User: An arginine on a helix marks this site on a tetratricopeptide repeat protein from Psychrobacter sanguinis. How does my nanobody meet it?

Target: NSSLYLLTFLVMVNSYLSSLVYQAFVYGFFSIHQYLKSANQGYVDAQFNMGVMYHTGVAGITDLEKAAKWYIEAAGQGHADARHNLDLITL

Starting nanobody: QVQLQESGGGLVQAGGSLRLSCAVSGILVSLLRVYWYRQAPGKQRELVAIISPKLITLYADSAKGRFTISRDNTKNTVYLQMDNLKPEDTAVYYCNASRGSDEYWGQGTQVTVSS

The two are predicted to dock like this:
Amino acid sequence: NSSLYLLTFLVMVNSYLSSLVYQAFVYGFFSIHQYLKSANQGYVDAQFNMGVMYHTGVAGITDLEKAAKWYIEAAGQGHADARHNLDLITL
Amino acid sequence: QVQLQESGGGLVQAGGSLRLSCAVSGILVSLLRVYWYRQAPGKQRELVAIISPKLITLYADSAKGRFTISRDNTKNTVYLQMDNLKPEDTAVYYCNASRGSDEYWGQGTQVTVSS
Repeated sequence: NSSLYLLTFLVMVNSYLSSLVYQAFVYGFFSIHQYLKSANQGYVDAQFNMGVMYHTGVAGITDLEKAAKWYIEAAGQGHADARHNLDLITL
Repeated sequence: QVQLQESGGGLVQAGGSLRLSCAVSGILVSLLRVYWYRQAPGKQRELVAIISPKLITLYADSAKGRFTISRDNTKNTVYLQMDNLKPEDTAVYYCNASRGSDEYWGQGTQVTVSS
């Protein structure tokens, strides 16, 4: 019964109001957990993605301080897009 | 042509201070975004601090509260003031600068902090 309601809800959201925005929101939430684990282990692309999530506000509200922290880590490892985004934050 | 030359490194006791200089020739330093990086043996390079042409600054967490980046246009030089130094600050420190797509690196200056 719970599985049927969940399936029905997901189908309705996906087919009616569910758009790239809703699917990106749900998968972005799970991606935050995965990227956080990898970023804490030092993986540069995950660090960049954590920065982007705080910069764009996908994980909630925009937090430029947290975005900068993660971008600094990635830029130190040579990540060009992280350095570019730090430059944008410090215009 | 543009050149960056770091100086001010050396041996210092834990708790001490050093001021690193990045002297710029060939371009006005006020046109540059200037970064301080550091790299200890066997460790990955770290970005430590940034100063923009408009004097906006950012710091790595490891530097906040202890390091201060600044610029002196009359000497065409960027400084990194490092206070309350710790053994883990031991590294070669590099200045790096950019303007648009142009990028410049110094050769580095060694900082060694002993306990």

Reply: Numbering each chain sequentially, that is target R83. Binder Y35, Y37 and N96 hydrogen-bond to it, and binder E103 forms a salt bridge. Elsewhere, the binder's L47, I50 and L58 rest against target I72, L86 and A68, respectively. All structures and binding changes here are computed, with no measurement to confirm them.

User: Binder R33 salt-bridges target D87 and hydrogen-bonds to its backbone and to T90, while binder Y59 grazes target I72. Verdict on R33N/Y59F?

Reply: Beneficial, by prediction, so this candidate becomes the incumbent, the design that further mutations build on. N33 only brushes target D87 and T90, and F59 remains marginal. The contacts don't explain the gain, and neither mutation can be credited alone.

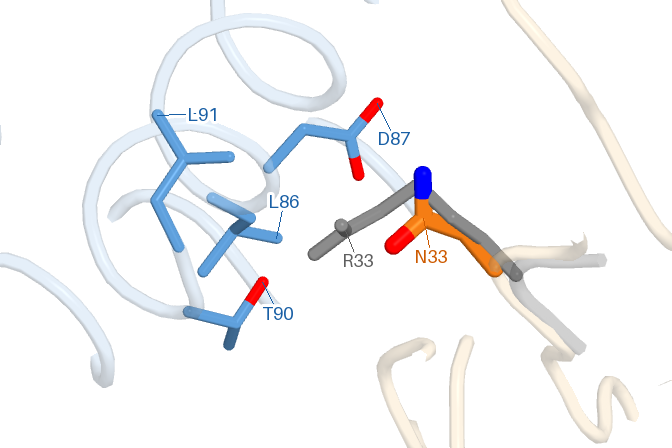
R33N beside target L86, D87, T90 and L91, with the old side chain gray, the new one orange and target residues blue. Dashes in these pictures mark polar contacts in a single prediction; the discussion ignores those that don't recur across predictions.

User: Binder F59 skims target I72, and binder E103 pairs with target R83. Will the target be bound less tightly after F59Y/E103W?

Reply: Yes, far less tightly, the prediction says. No reliable pose emerges. Tryptophan removes a negative charge beside the arginine and adds bulk, either of which could hurt.

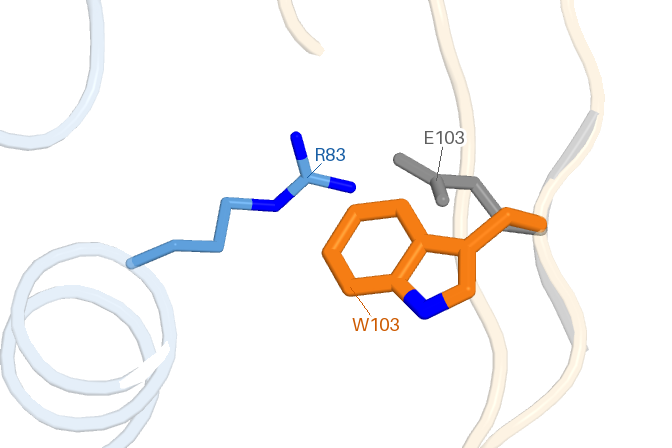
E103W laid onto the incumbent's pose, near target R83.

User: Binder S101 has no lasting contact with the target. Together with that same reversal at 59, does F59Y/S101G reduce the binder's affinity?

Reply: Yes, it sharply reduces predicted affinity, leaving no trustworthy pose. Glycine may loosen CDR3, and the restored tyrosine may cost something, but the old contacts offer little explanation.

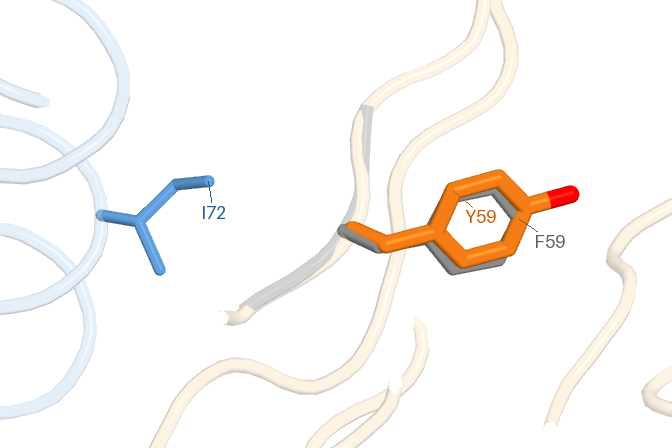
F59Y overlaid on the incumbent's pose, beside target I72.

User: Binder E103 could stay acidic opposite target R83. What happens to binding if we go with F59Y/E103D?

Reply: Predicted binding gets weaker. D103 keeps the salt bridge, and Y59 still grazes target I72. The shorter acid may reach less comfortably, though F59Y could be responsible. With Y59 in both candidates, aspartate fares better than tryptophan, suggesting that charge or size matters at 103.

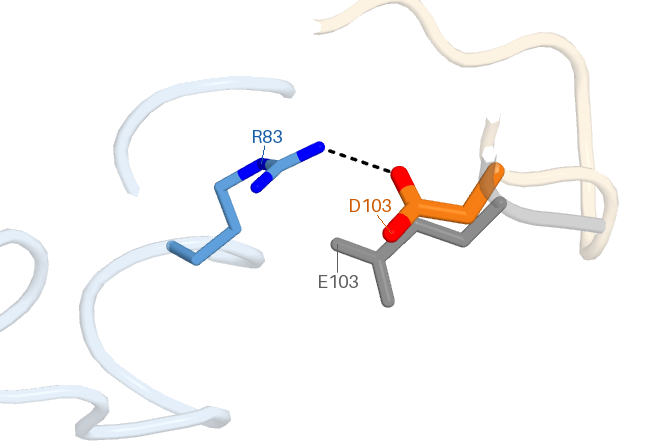
E103D beside target R83.

User: Binder I56 leans on target T90, and binder N96 hydrogen-bonds to target R83. After I56Q/N96F, does the binder bind more or less avidly?

Reply: Much less avidly, it seems from the prediction, and its placement is uncertain. Phenylalanine cannot replace asparagine's hydrogen bond and may crowd the arginine, while glutamine makes a packing position polar.

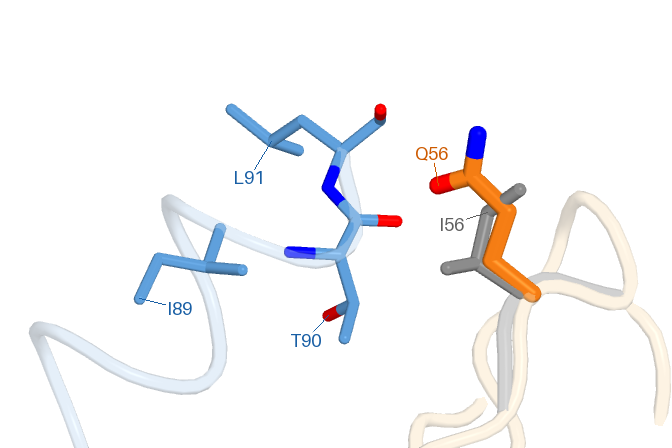
I56Q placed on the incumbent's pose, near target I89, T90 and L91.

User: Binder I56 and L58 both touch target T90, and L58 also meets target A68. Verdict on I56M/L58N?

Reply: Detrimental, as modelled. The binder shifts: M56 lies against target A68, K69 and I72, and N58 hydrogen-bonds to the backbone of target I72 and E73. Binder N33 and S98 gain bonds to target D87, but binder Q44 and S52 lose their contacts with target Q77 and T90, respectively. The new bonds apparently fail to make up for the original fit.

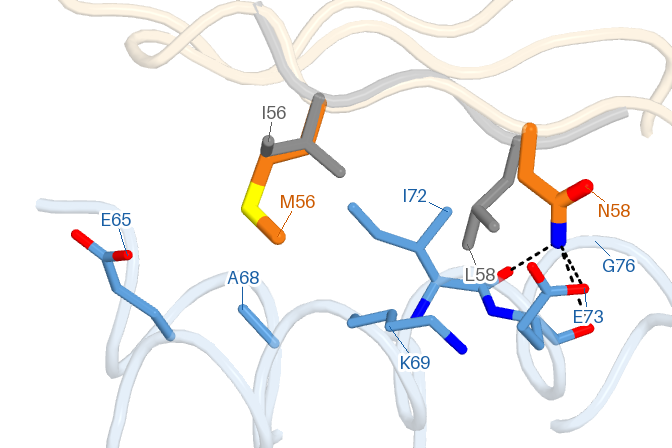
I56M/L58N with the old binder laid onto the new pose, beside target E65, A68, K69, I72, E73 and G76.

User: Binder S52 nestles against target T90 and hydrogen-bonds to its backbone, while binder F59 hardly reaches target I72. Will the target be bound less tightly after S52D/F59Y?

Reply: Yes, predicted binding is far weaker, with no dependable pose. Aspartate normally cannot donate a hydrogen bond as serine can, and its charge may be costly to bury. F59Y may contribute too.

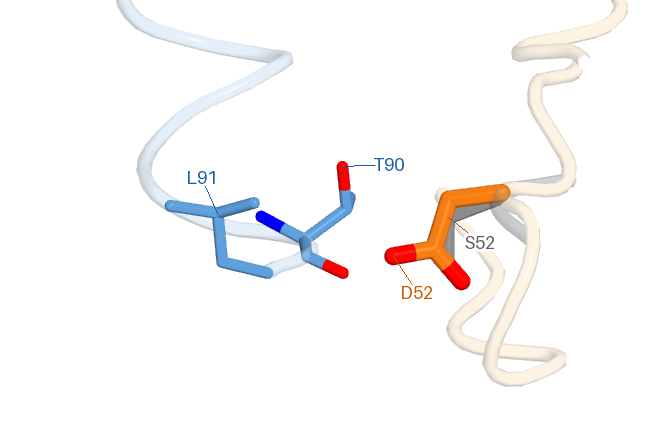
S52D laid onto the incumbent's pose, near target T90 and L91.

User: Binder Y35 lies against target R83 and hydrogen-bonds to both it and D87, while binder I56 contacts target T90. Does Y35V/I56L reduce affinity?

Reply: Yes, computed affinity falls steeply, and the docking is unresolved. Valine has neither tyrosine's reach nor its hydroxyl, a plausible cause, although the subtler leucine substitution isn't tested separately.

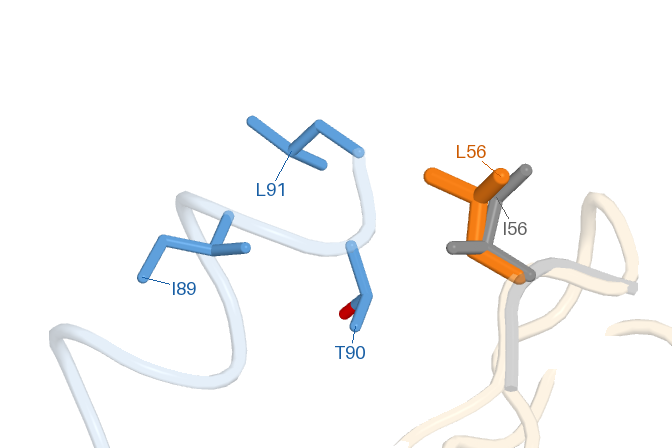
I56L overlaid on the incumbent's pose, beside target I89, T90 and L91.

User: Binder L58 sits against target A68 and T90, and binder E103 pairs with target R83. What happens to binding with L58F/E103D?

Reply: It is predicted to weaken. D103 retains the salt bridge, but the pose moves, putting F58 against target I72, E73 and G76. Despite some new contacts, binder Q44, L47 and I50 leave target Q77, I72 and L86, respectively. The ring may be too large for leucine's place.

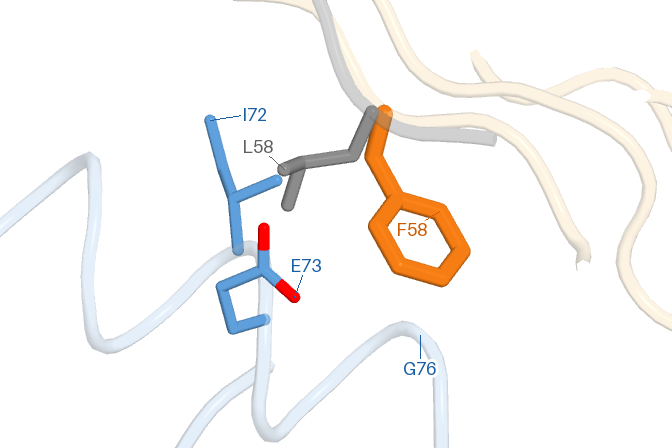
L58F with the old binder laid onto the new pose, near target I72, E73 and G76.

User: Starting from those same two residues and their contacts, is binding more or less avid after L58E/E103L?

Reply: Far less avid, according to the prediction, which settles on no clear pose. The pair puts a charge at a largely nonpolar patch and removes the acid facing target R83, probably mismatching both places.

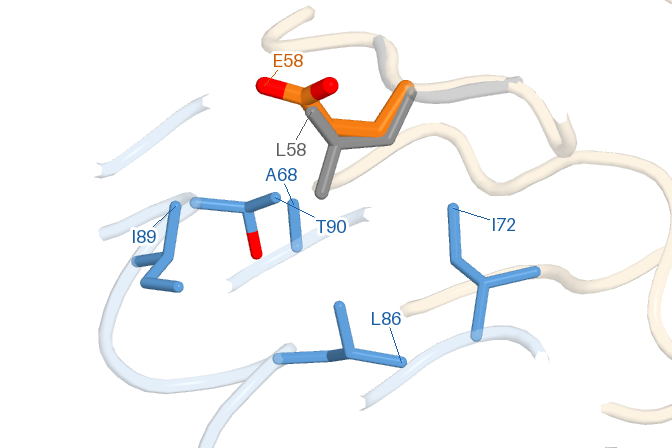
L58E placed on the incumbent's pose, among target A68, I72, L86, I89 and T90.

User: Binder N33 only brushes target D87 and T90, while binder I56 rests on that threonine. Verdict on N33L/I56S?

Reply: Strongly detrimental in the prediction, without a credible pose. Leucine offers target D87 no side-chain hydrogen bond, and serine likely gives up much of isoleucine's packing.

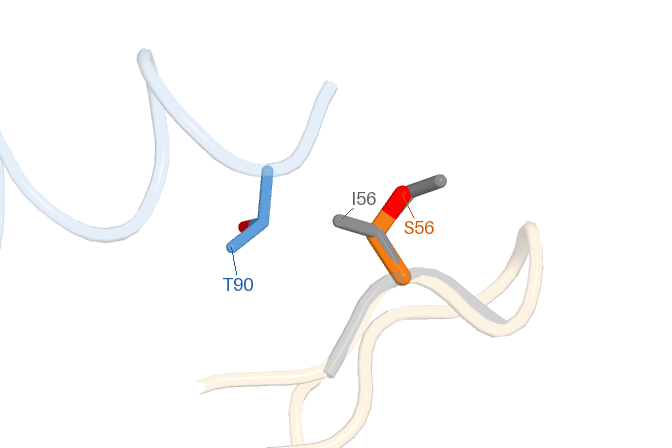
I56S laid onto the incumbent's pose, beside target T90.

User: Binder L58 contacts target A68 and T90, and binder S98 lies at the fringe of target R83 and D87. Will the target be bound less tightly after L58I/S98R?

Reply: Yes, much less tightly, as computed, and the new contacts are uncertain. An added arginine might repel target R83, while isoleucine branches closer to the backbone than leucine and may fit differently.

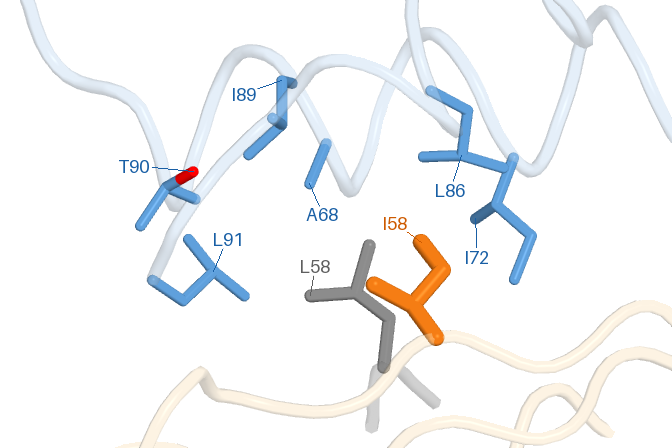
L58I among target A68, I72, L86, I89, T90 and L91.

User: Binder Y35 and N96 both hydrogen-bond to target R83, and Y35 also to target D87. Does Y35Q/N96Y reduce affinity?

Reply: Yes, expected affinity drops greatly, and no convincing arrangement appears. Exchanging the places of a ring and an amide keeps similar chemistry, so the loss suggests that these groups need particular positions around the arginine.

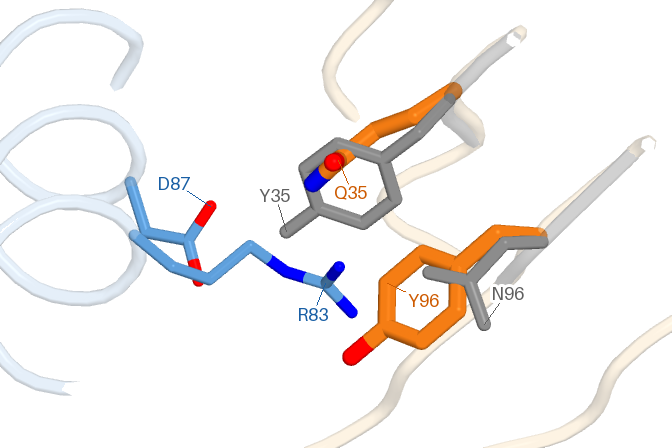
Y35Q/N96Y overlaid on the incumbent's pose, near target R83 and D87.

User: Binder N33 scarcely reaches target D87 and T90, and binder R99 makes no persistent contact. What happens to binding if we go with N33Q/R99Y?

Reply: It improves in the prediction, making this candidate the incumbent. Q33 hydrogen-bonds to target D87 and T90 and presses against D87, while Y99 makes no regular contact. Glutamine's extra methylene plausibly brings the amide within reach, though R99Y may help indirectly.

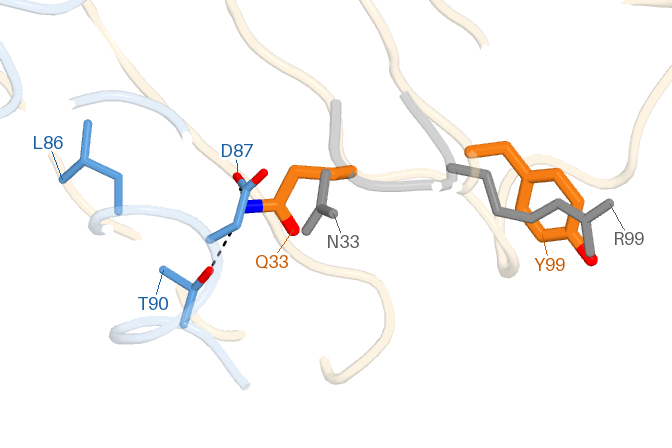
N33Q/R99Y with target L86, D87 and T90.

User: Binder I50 rests against target L86, and binder K54 grazes target L91. After I50E/K54T, does the binder bind more or less avidly?

Reply: Much less avidly, the modelling suggests, with no reliable pose to inspect. Glutamate facing leucine would give up water without gaining a charged partner, which could account for the loss.

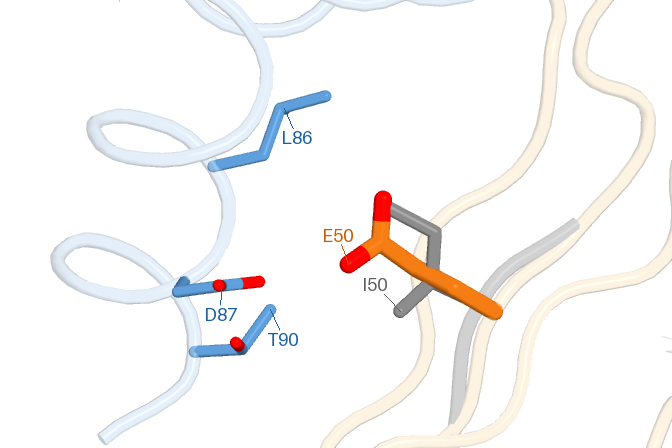
I50E placed on the incumbent's pose, near target L86, D87 and T90.

User: Binder Y35 links target R83 and D87, while binder K54 just skims target L91. Verdict on Y35W/K54L?

Reply: Highly detrimental, by prediction, and the binder's position is unclear. Tryptophan is aromatic but larger and lacks the hydroxyl. Every replacement tried at 35 loses that group, though each comes with another mutation.

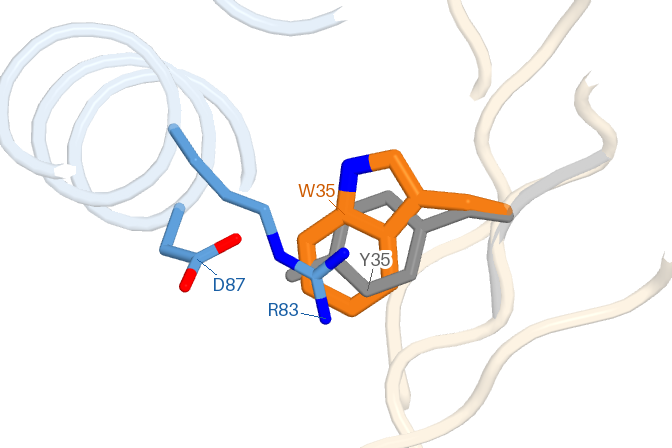
Y35W laid onto the incumbent's pose, beside target R83 and D87.

User: Binder L28 and V34, both in CDR1, have no sustained target contact. Will the target be bound less tightly after L28T/V34T?

Reply: No, more tightly, the prediction says, and this becomes the incumbent. Neither threonine steadily touches the target, so contacts don't explain it. An effect on the loop presenting binder Q33 and Y35 is one possibility.

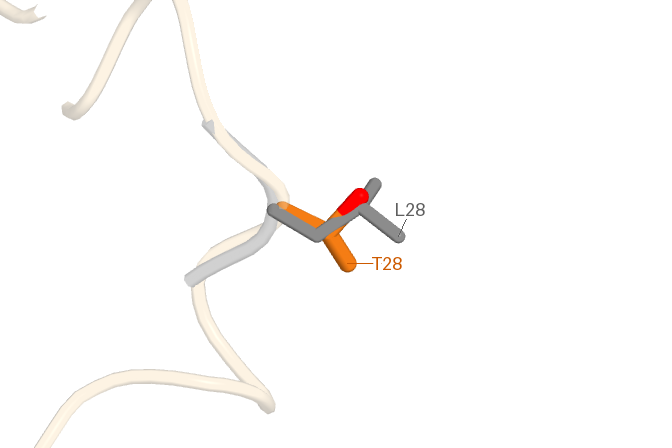
L28T, with no target residue close enough to be drawn.

User: Binder Q33 hydrogen-bonds to target D87 and T90, and binder N96 to target R83. Does Q33K/N96D reduce affinity?

Reply: Yes, it greatly reduces predicted affinity. Yet K33 salt-bridges target D87 and hydrogen-bonds to T90 and both residues' backbones, while D96 salt-bridges target R83. These attractive contacts don't account for the loss. Perhaps stripping water from the new charges costs more than pairing returns, which would also fit the earlier gain when binder R33 is replaced.

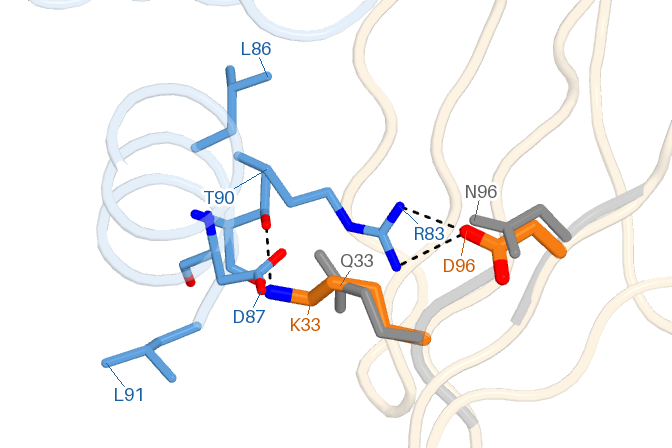
Q33K/N96D among target R83, L86, D87, T90 and L91.

User: Which design comes out best overall?

Reply: The incumbent carrying L28T/R33Q/V34T/Y59F/R99Y relative to the start. It is predicted to bind far better than the starting nanobody, and its interface is modelled with confidence.

Final sequence: QVQLQESGGGLVQAGGSLRLSCAVSGITVSLLQTYWYRQAPGKQRELVAIISPKLITLFADSAKGRFTISRDNTKNTVYLQMDNLKPEDTAVYYCNASYGSDEYWGQGTQVTVSS

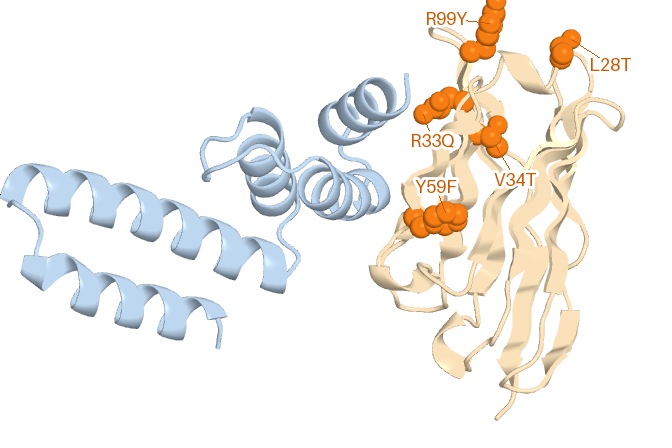
The whole final complex, with the target pale blue, the binder pale orange and side chains that differ from the start as orange spheres.

User: What does this target want from a binder?

Reply: The predictions favor a closely fitted polar network around target R83 and D87: binder tyrosines at 35 and 37, neutral amides at Q33 and N96, and glutamate at 103. Beside it, they favor aliphatic packing from binder L47, I50, I56 and L58, with a small S52 bonding to target T90's backbone.

The binder's framework also contributes: Q44 and R45 meet target Q77 and G76, and binder D61 and K64 pair with target K69 and E65, though no candidate varies these. Binder T28, T34, F59 and Y99 accompany predicted gains without clear individual roles.

Because the mutations come in pairs, lessons about single positions remain inferences. The predictions argue against replacing binder Y35, crowding target R83, adding charge at binder 33, 50, 52, 58 or 96, and reshaping the side chains at 56 and 58. Here, extra salt bridges are no guarantee of tighter predicted binding.